# Tuning an antibody against an ArsR family regulator

The target, an ArsR family transcriptional regulator from Methanomassiliicoccales: MDARSISRVMNDDYCARMLVWAMEAPRTVAEMSNSLGIPISACYNRVHLLEGLDLMECVERRRSPSGKFIMVYSSRIRKATIFVDRGAMRVRLELNDGKVEDLPLLDADELL

The starting antibody Fv: VH: DVQLQESGPSLVKPSQTLSLTCSVTGDSVAITKWSWIRKFPGNRLEYMGYVDDSGSTFYNPSLKSRISITRDTSKNQYYLDLNSVTTEDTATYYCANEGLQYWGQGTLVTVSA VL: DIVLTQSPATLSVTPGNSVSLSCRASQSIDFALHWYQQKSHESPRLLIKYIFIRLSGIPSRFRGRGRGTRFRLSINSVETEDFGMYFCQQSENDLLTFGGGTKLEIK

The site combined helical residues of the target, including Arg8, Arg46, His48, Leu49 and Leu53, with strand residues Lys68 and Phe69. The antibody's light chain (LC) met the helices, mainly through CDR-L1 and CDR-L2, while its heavy chain (HC) reached the strand through CDR-H2. Antibody residues carry an HC or LC label and are numbered sequentially along each chain.

Every structure and binding effect described here was computed, not measured. Each round was compared with the reference, meaning the best design up to that point.

## Round 1: HC I31L

HC I31L left predicted binding about the same. In CDR-H1, HC Ile31 had only grazed target Arg61 and Phe69, whereas leucine rested against Phe69. Rearranging the branches of this greasy side chain brought no clear benefit, and isoleucine stayed.

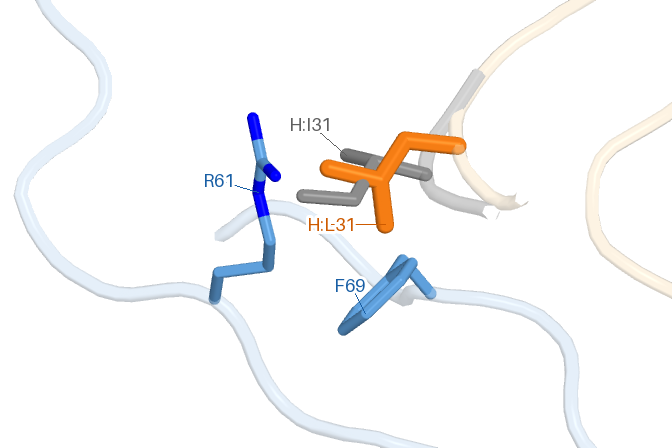
HC I31L near target Arg61 and Phe69, with the old side chain gray, the new one orange and target residues blue. Each close-up shows one of several predicted models, with close polar atoms joined by dashes; the text counts only contacts that most of the models share.

## Round 2: HC G99F

HC G99F was predicted to strengthen binding. Glycine at this CDR-H3 position had made no lasting contact, but phenylalanine reached target His48. An aromatic ring is a good partner for histidine's flat side chain, and probably covered surface that had gone unused. This design became the reference.

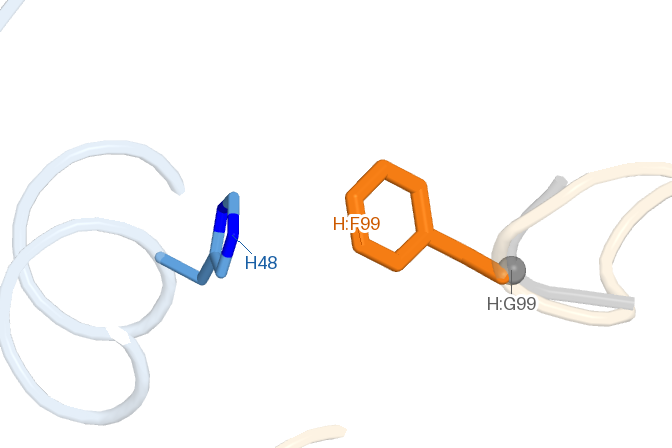
HC G99F beside target His48.

## Round 3: LC Y50T

LC Y50T brought a large predicted loss. In CDR-L2, LC Tyr50 had lain against target Asn45, His48 and Leu49. With threonine, the complex could not be modelled with confidence, so its contacts are unknown. The short side chain may have been unable to replace the ring's broad surface.

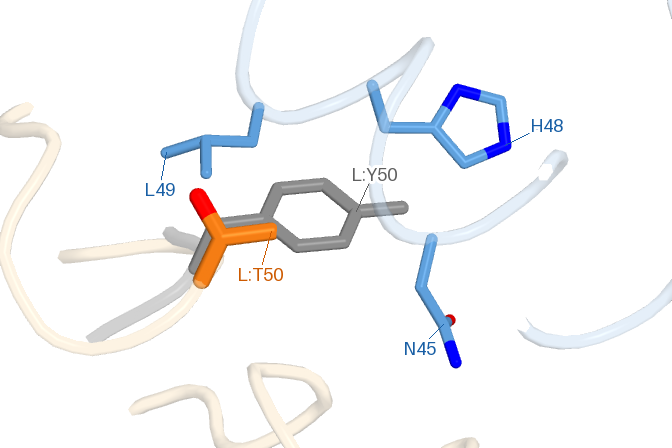
LC Y50T with target Asn45, His48 and Leu49.

## Round 4: LC Y50M

LC Y50M came out behind in the prediction. Methionine still touched target Asn45, His48 and Leu49, though a flexible chain may fit them less snugly than a flat ring. Elsewhere, LC Arg67 lost both its salt bridge to target Asp12 and its unfavorable proximity to target Arg46. Tyrosine was retained.

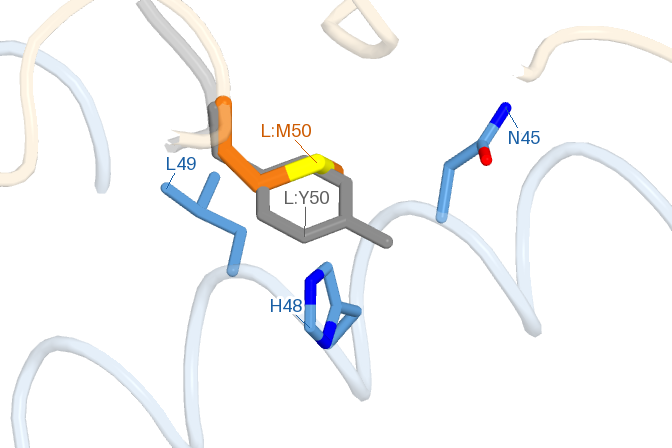
LC Y50M alongside target Asn45, His48 and Leu49.

## Round 5: LC F52Q

LC F52Q was predicted to weaken binding. LC Phe52, also in CDR-L2, had nestled against target Ser5, Arg8, Leu49 and Leu53. Glutamine hydrogen-bonded to Ser5 and Arg8 and leaned on the latter, but left both leucines. The polar gains apparently did not repay the lost hydrophobic contact.

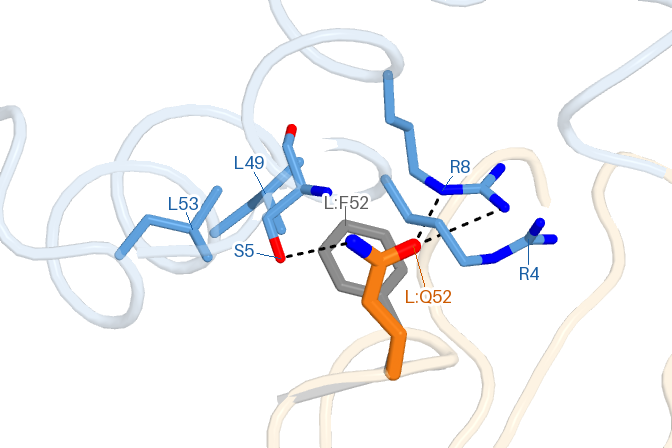
LC F52Q among target Arg4, Ser5, Arg8, Leu49 and Leu53.

## Round 6: HC S54Y

For HC S54Y, the result was a predicted loss. Like the serine before it, this CDR-H2 tyrosine touched target Lys68, and it added a hydrogen bond to target Ser66. However, neighboring HC Asp53 no longer lay against target Phe69, suggesting that the bulky ring disturbed the loop's fit.

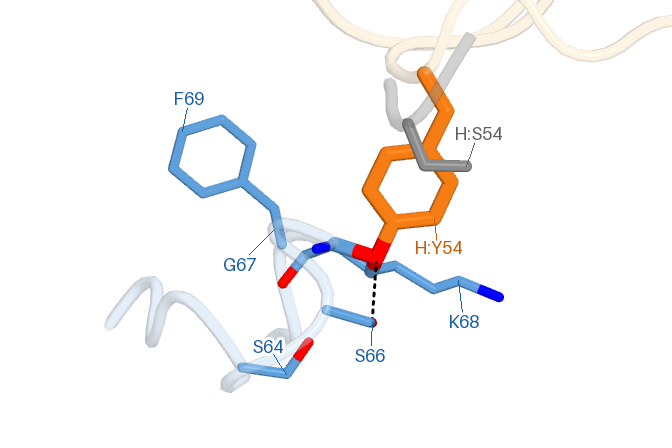
HC S54Y near target Ser66, Lys68 and Phe69.

## Round 7: LC F52V

With LC F52V, predicted binding weakened. Valine merely brushed target Ser5, Arg8 and Leu49, and lost phenylalanine's contact with Leu53. Although hydrophobic, it was probably too short for this space. A potentially repulsive pairing of LC Arg63 with target Arg4 also disappeared, without rescuing the design.

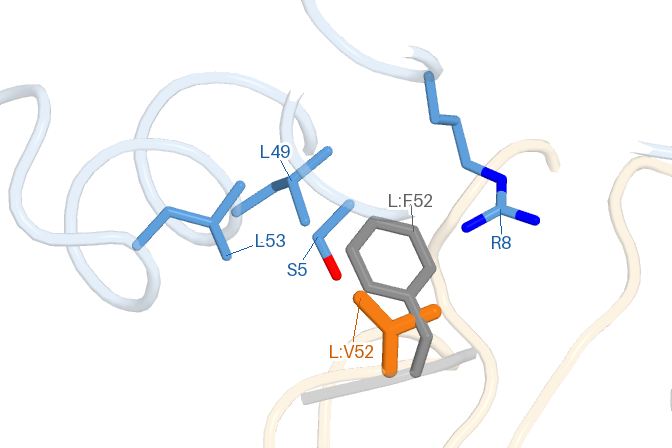
LC F52V with target Ser5, Arg8, Leu49 and Leu53.

## Round 8: LC L55E

LC L55E made no appreciable difference to the prediction. Neither leucine nor glutamate at this CDR-L2 position kept in contact with the target, so the new charge had no evident partner. The reference stood.

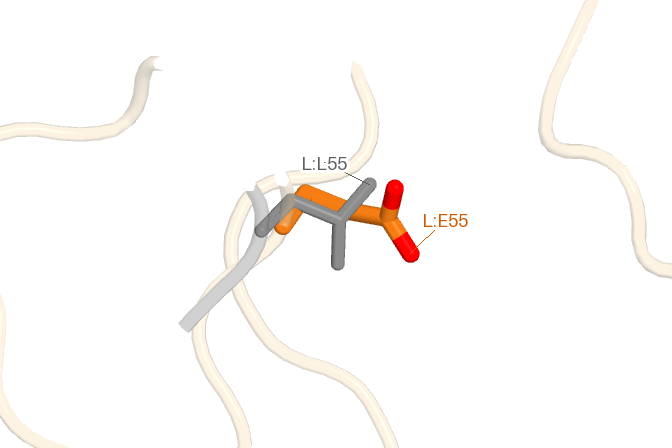
LC L55E, with no target residue close enough to be drawn.

## Round 9: LC D30N

The prediction put LC D30N behind the reference. In CDR-L1, LC Asp30 had formed a salt bridge with target Arg46, which neutral asparagine hardly reached.

Other contacts shifted too. Salt bridges from HC Asp52 to target Lys68 and from LC Arg67 to target Asp12 vanished, LC Arg67 moved away from target Arg46, and LC Arg65 met target Leu112. The missing charge likely mattered, though the cost may have been spread across the interface.

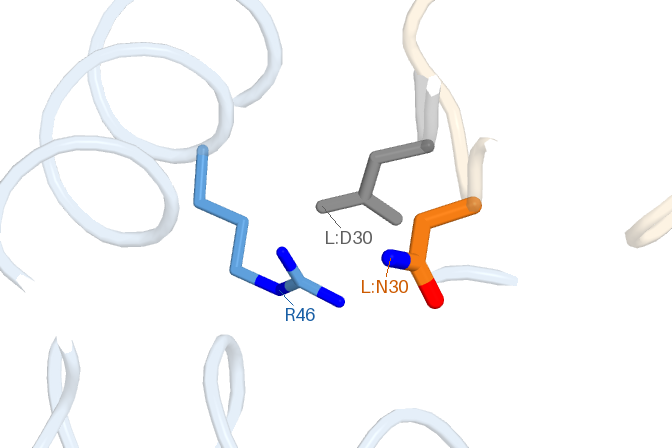
LC D30N beside target Arg46.

## Round 10: LC F52S

LC F52S gave a predicted loss. Serine replaced the ring's extensive contact with a hydrogen bond to target Arg8, presumably leaving the target leucines less covered. The backbone hydrogen bond from LC Gly66 to Arg8 also went, as did HC Asp53's contact with target Lys68.

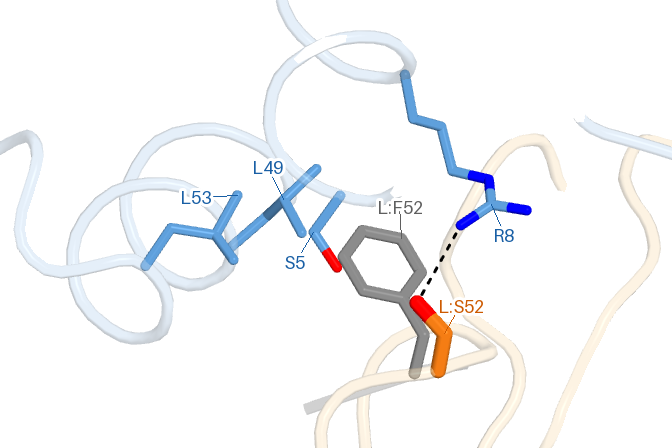
LC F52S near target Ser5, Arg8, Leu49 and Leu53.

## Round 11: LC F52L

LC F52L finished about level in the prediction. Leucine preserved contact with target Ser5, Arg8 and Leu49, though not Leu53. Since it held up where valine had not, hydrophobicity with enough reach seemed to matter more than aromaticity. The reference kept phenylalanine.

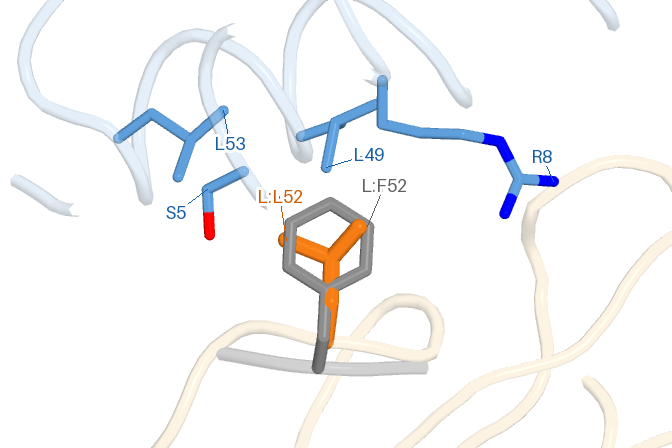
LC F52L among target Ser5, Arg8, Leu49 and Leu53.

## Round 12: HC D53G

Predicted binding was essentially unchanged by HC D53G. The CDR-H2 aspartate had touched target Lys68 and Phe69 and hydrogen-bonded to the Phe69 backbone, while glycine only skimmed target Gly67. A new hydrogen bond from HC Glu98 to target Tyr44 may have compensated. The change was not carried forward.

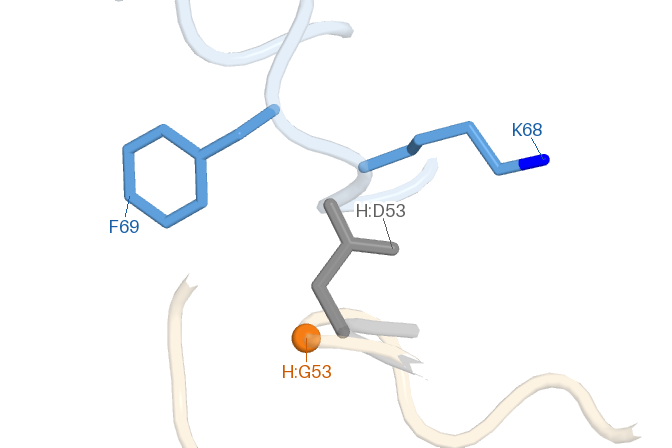
HC D53G next to target Lys68 and Phe69.

## Round 13: LC F52D

LC F52D was predicted to weaken binding. Aspartate made a salt bridge with target Arg8 and a hydrogen bond with Ser5, but abandoned Leu49 and Leu53 and sat near the similarly charged target Asp2. HC Asp53 also slipped off target Phe69. Even a charge pair seemed a poor substitute for hydrophobic bulk here.

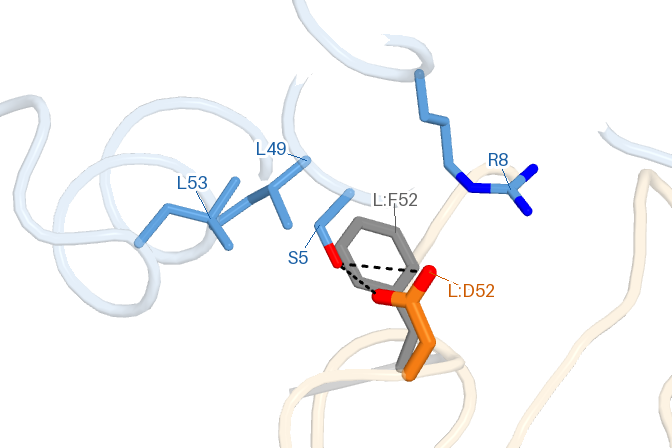
LC F52D with target Ser5, Arg8, Leu49 and Leu53.

## Round 14: HC I31V

HC I31V produced neither a clear predicted gain nor a loss. In the current reference, HC Ile31 rested against target Phe69, and the smaller valine did likewise. This position appeared tolerant of similar aliphatic side chains, and isoleucine remained.

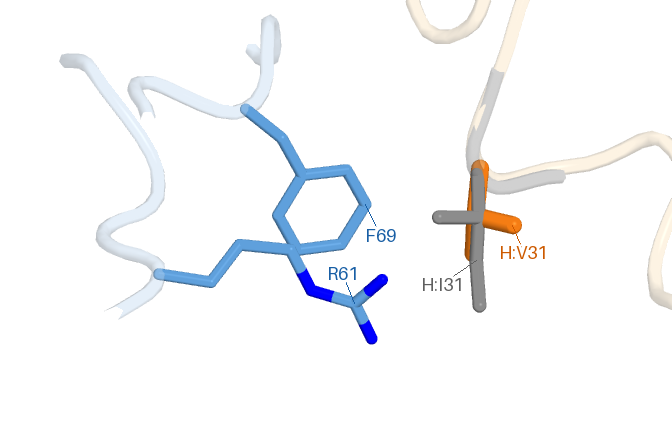
HC I31V near target Arg61 and Phe69.

## Round 15: LC I53V

LC I53V came out ahead in the prediction. The CDR-L2 isoleucine had touched target Leu49, Gly52 and Leu53, and valine kept only Gly52 and Leu53. The contacts do not explain the gain, although a smaller side chain might sit more easily against the helix. This became the reference, with HC Phe99 still in place.

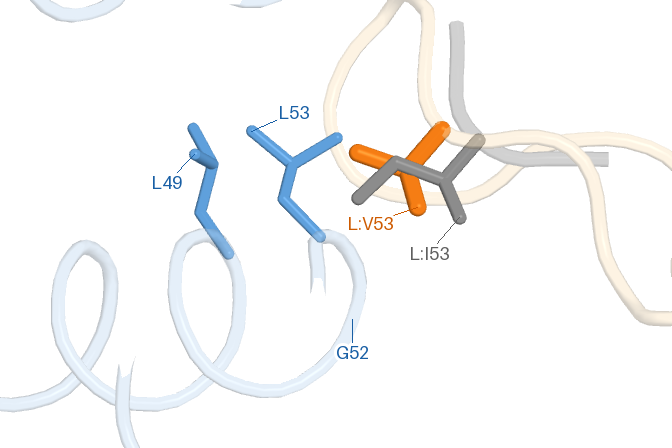
LC I53V against target Leu49, Gly52 and Leu53.

## Round 16: HC D53L

A predicted loss followed HC D53L. Leucine gave up aspartate's contact with target Lys68 and its hydrogen bond to the Phe69 backbone. It lay against Phe69 instead, while HC Ile31 lost touch with that residue. Glycine had also lacked the hydrogen bond without a clear penalty, so crowding by leucine may have contributed.

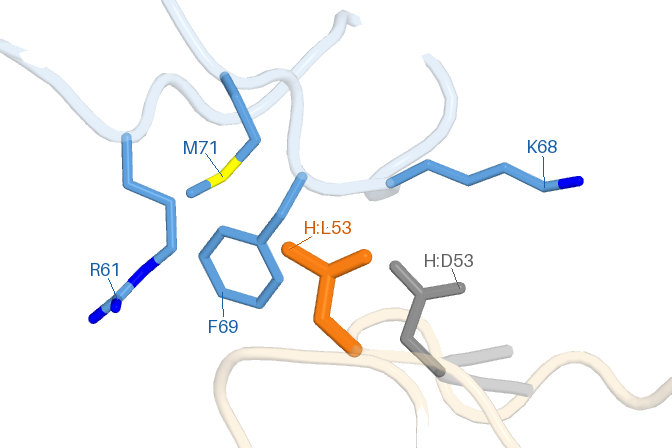
HC D53L among target Arg61, Lys68, Phe69 and Met71.

## Round 17: LC F52D

LC F52D, now tried alongside LC Val53, was predicted to weaken binding greatly. Aspartate touched and hydrogen-bonded to target Ser5 and again formed a salt bridge with Arg8, which LC Phe31 now also contacted. As before, target Leu49 and Leu53 lost their contact with this position, the likely cost. The contacts do not show why the penalty was larger this time.

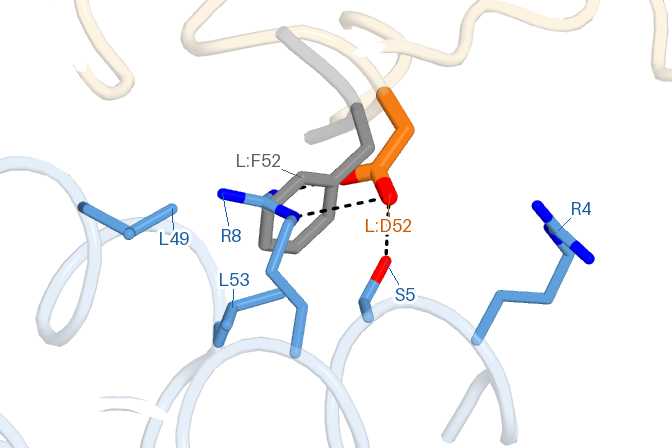
LC F52D near target Arg4, Ser5, Arg8, Leu49 and Leu53.

## The final design

The best design came from round 15 and carried HC G99F+LC I53V. It came out far ahead of the start in the prediction, with moderate confidence in the modelled interface.

Its sequence: VH: DVQLQESGPSLVKPSQTLSLTCSVTGDSVAITKWSWIRKFPGNRLEYMGYVDDSGSTFYNPSLKSRISITRDTSKNQYYLDLNSVTTEDTATYYCANEFLQYWGQGTLVTVSA VL: DIVLTQSPATLSVTPGNSVSLSCRASQSIDFALHWYQQKSHESPRLLIKYIFVRLSGIPSRFRGRGRGTRFRLSINSVETEDFGMYFCQQSENDLLTFGGGTKLEIK

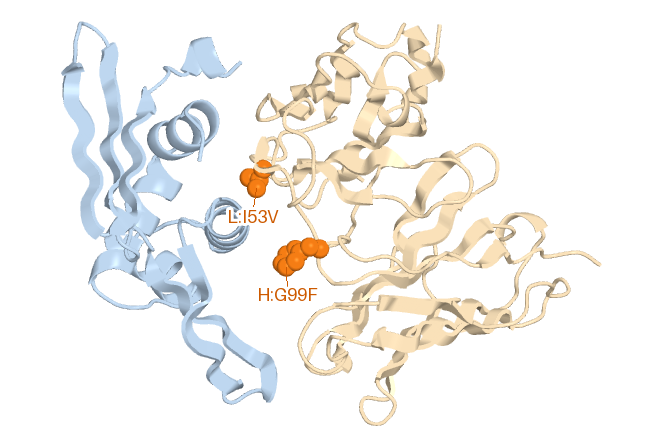
The final complex, with the target pale blue, the antibody pale orange and side chains that differ from the start as orange spheres.

## What this target wants from a binder

The predictions favor broad hydrophobic coverage of the helical surface around target His48 and Leu49. That means an aromatic ring at LC position 50, where tyrosine beat both alternatives, and phenylalanine at HC position 99 to meet His48. LC position 52 needs a sizeable nonpolar side chain, phenylalanine or leucine, while LC position 53 did better with valine than isoleucine.

Around that patch, the predictions favor keeping LC Asp30 negatively charged opposite target Arg46. LC Phe31 against target Leu49 and the salt bridge from HC Asp52 to target Lys68 also featured in the final interface, though neither antibody residue was varied. HC position 31 accepted isoleucine, leucine or valine beside target Phe69.

The predictions argue against bulkier side chains at HC positions 53 and 54, and against small or polar ones at LC position 52. There, new hydrogen bonds and even a salt bridge never made up for leaving the target's leucines.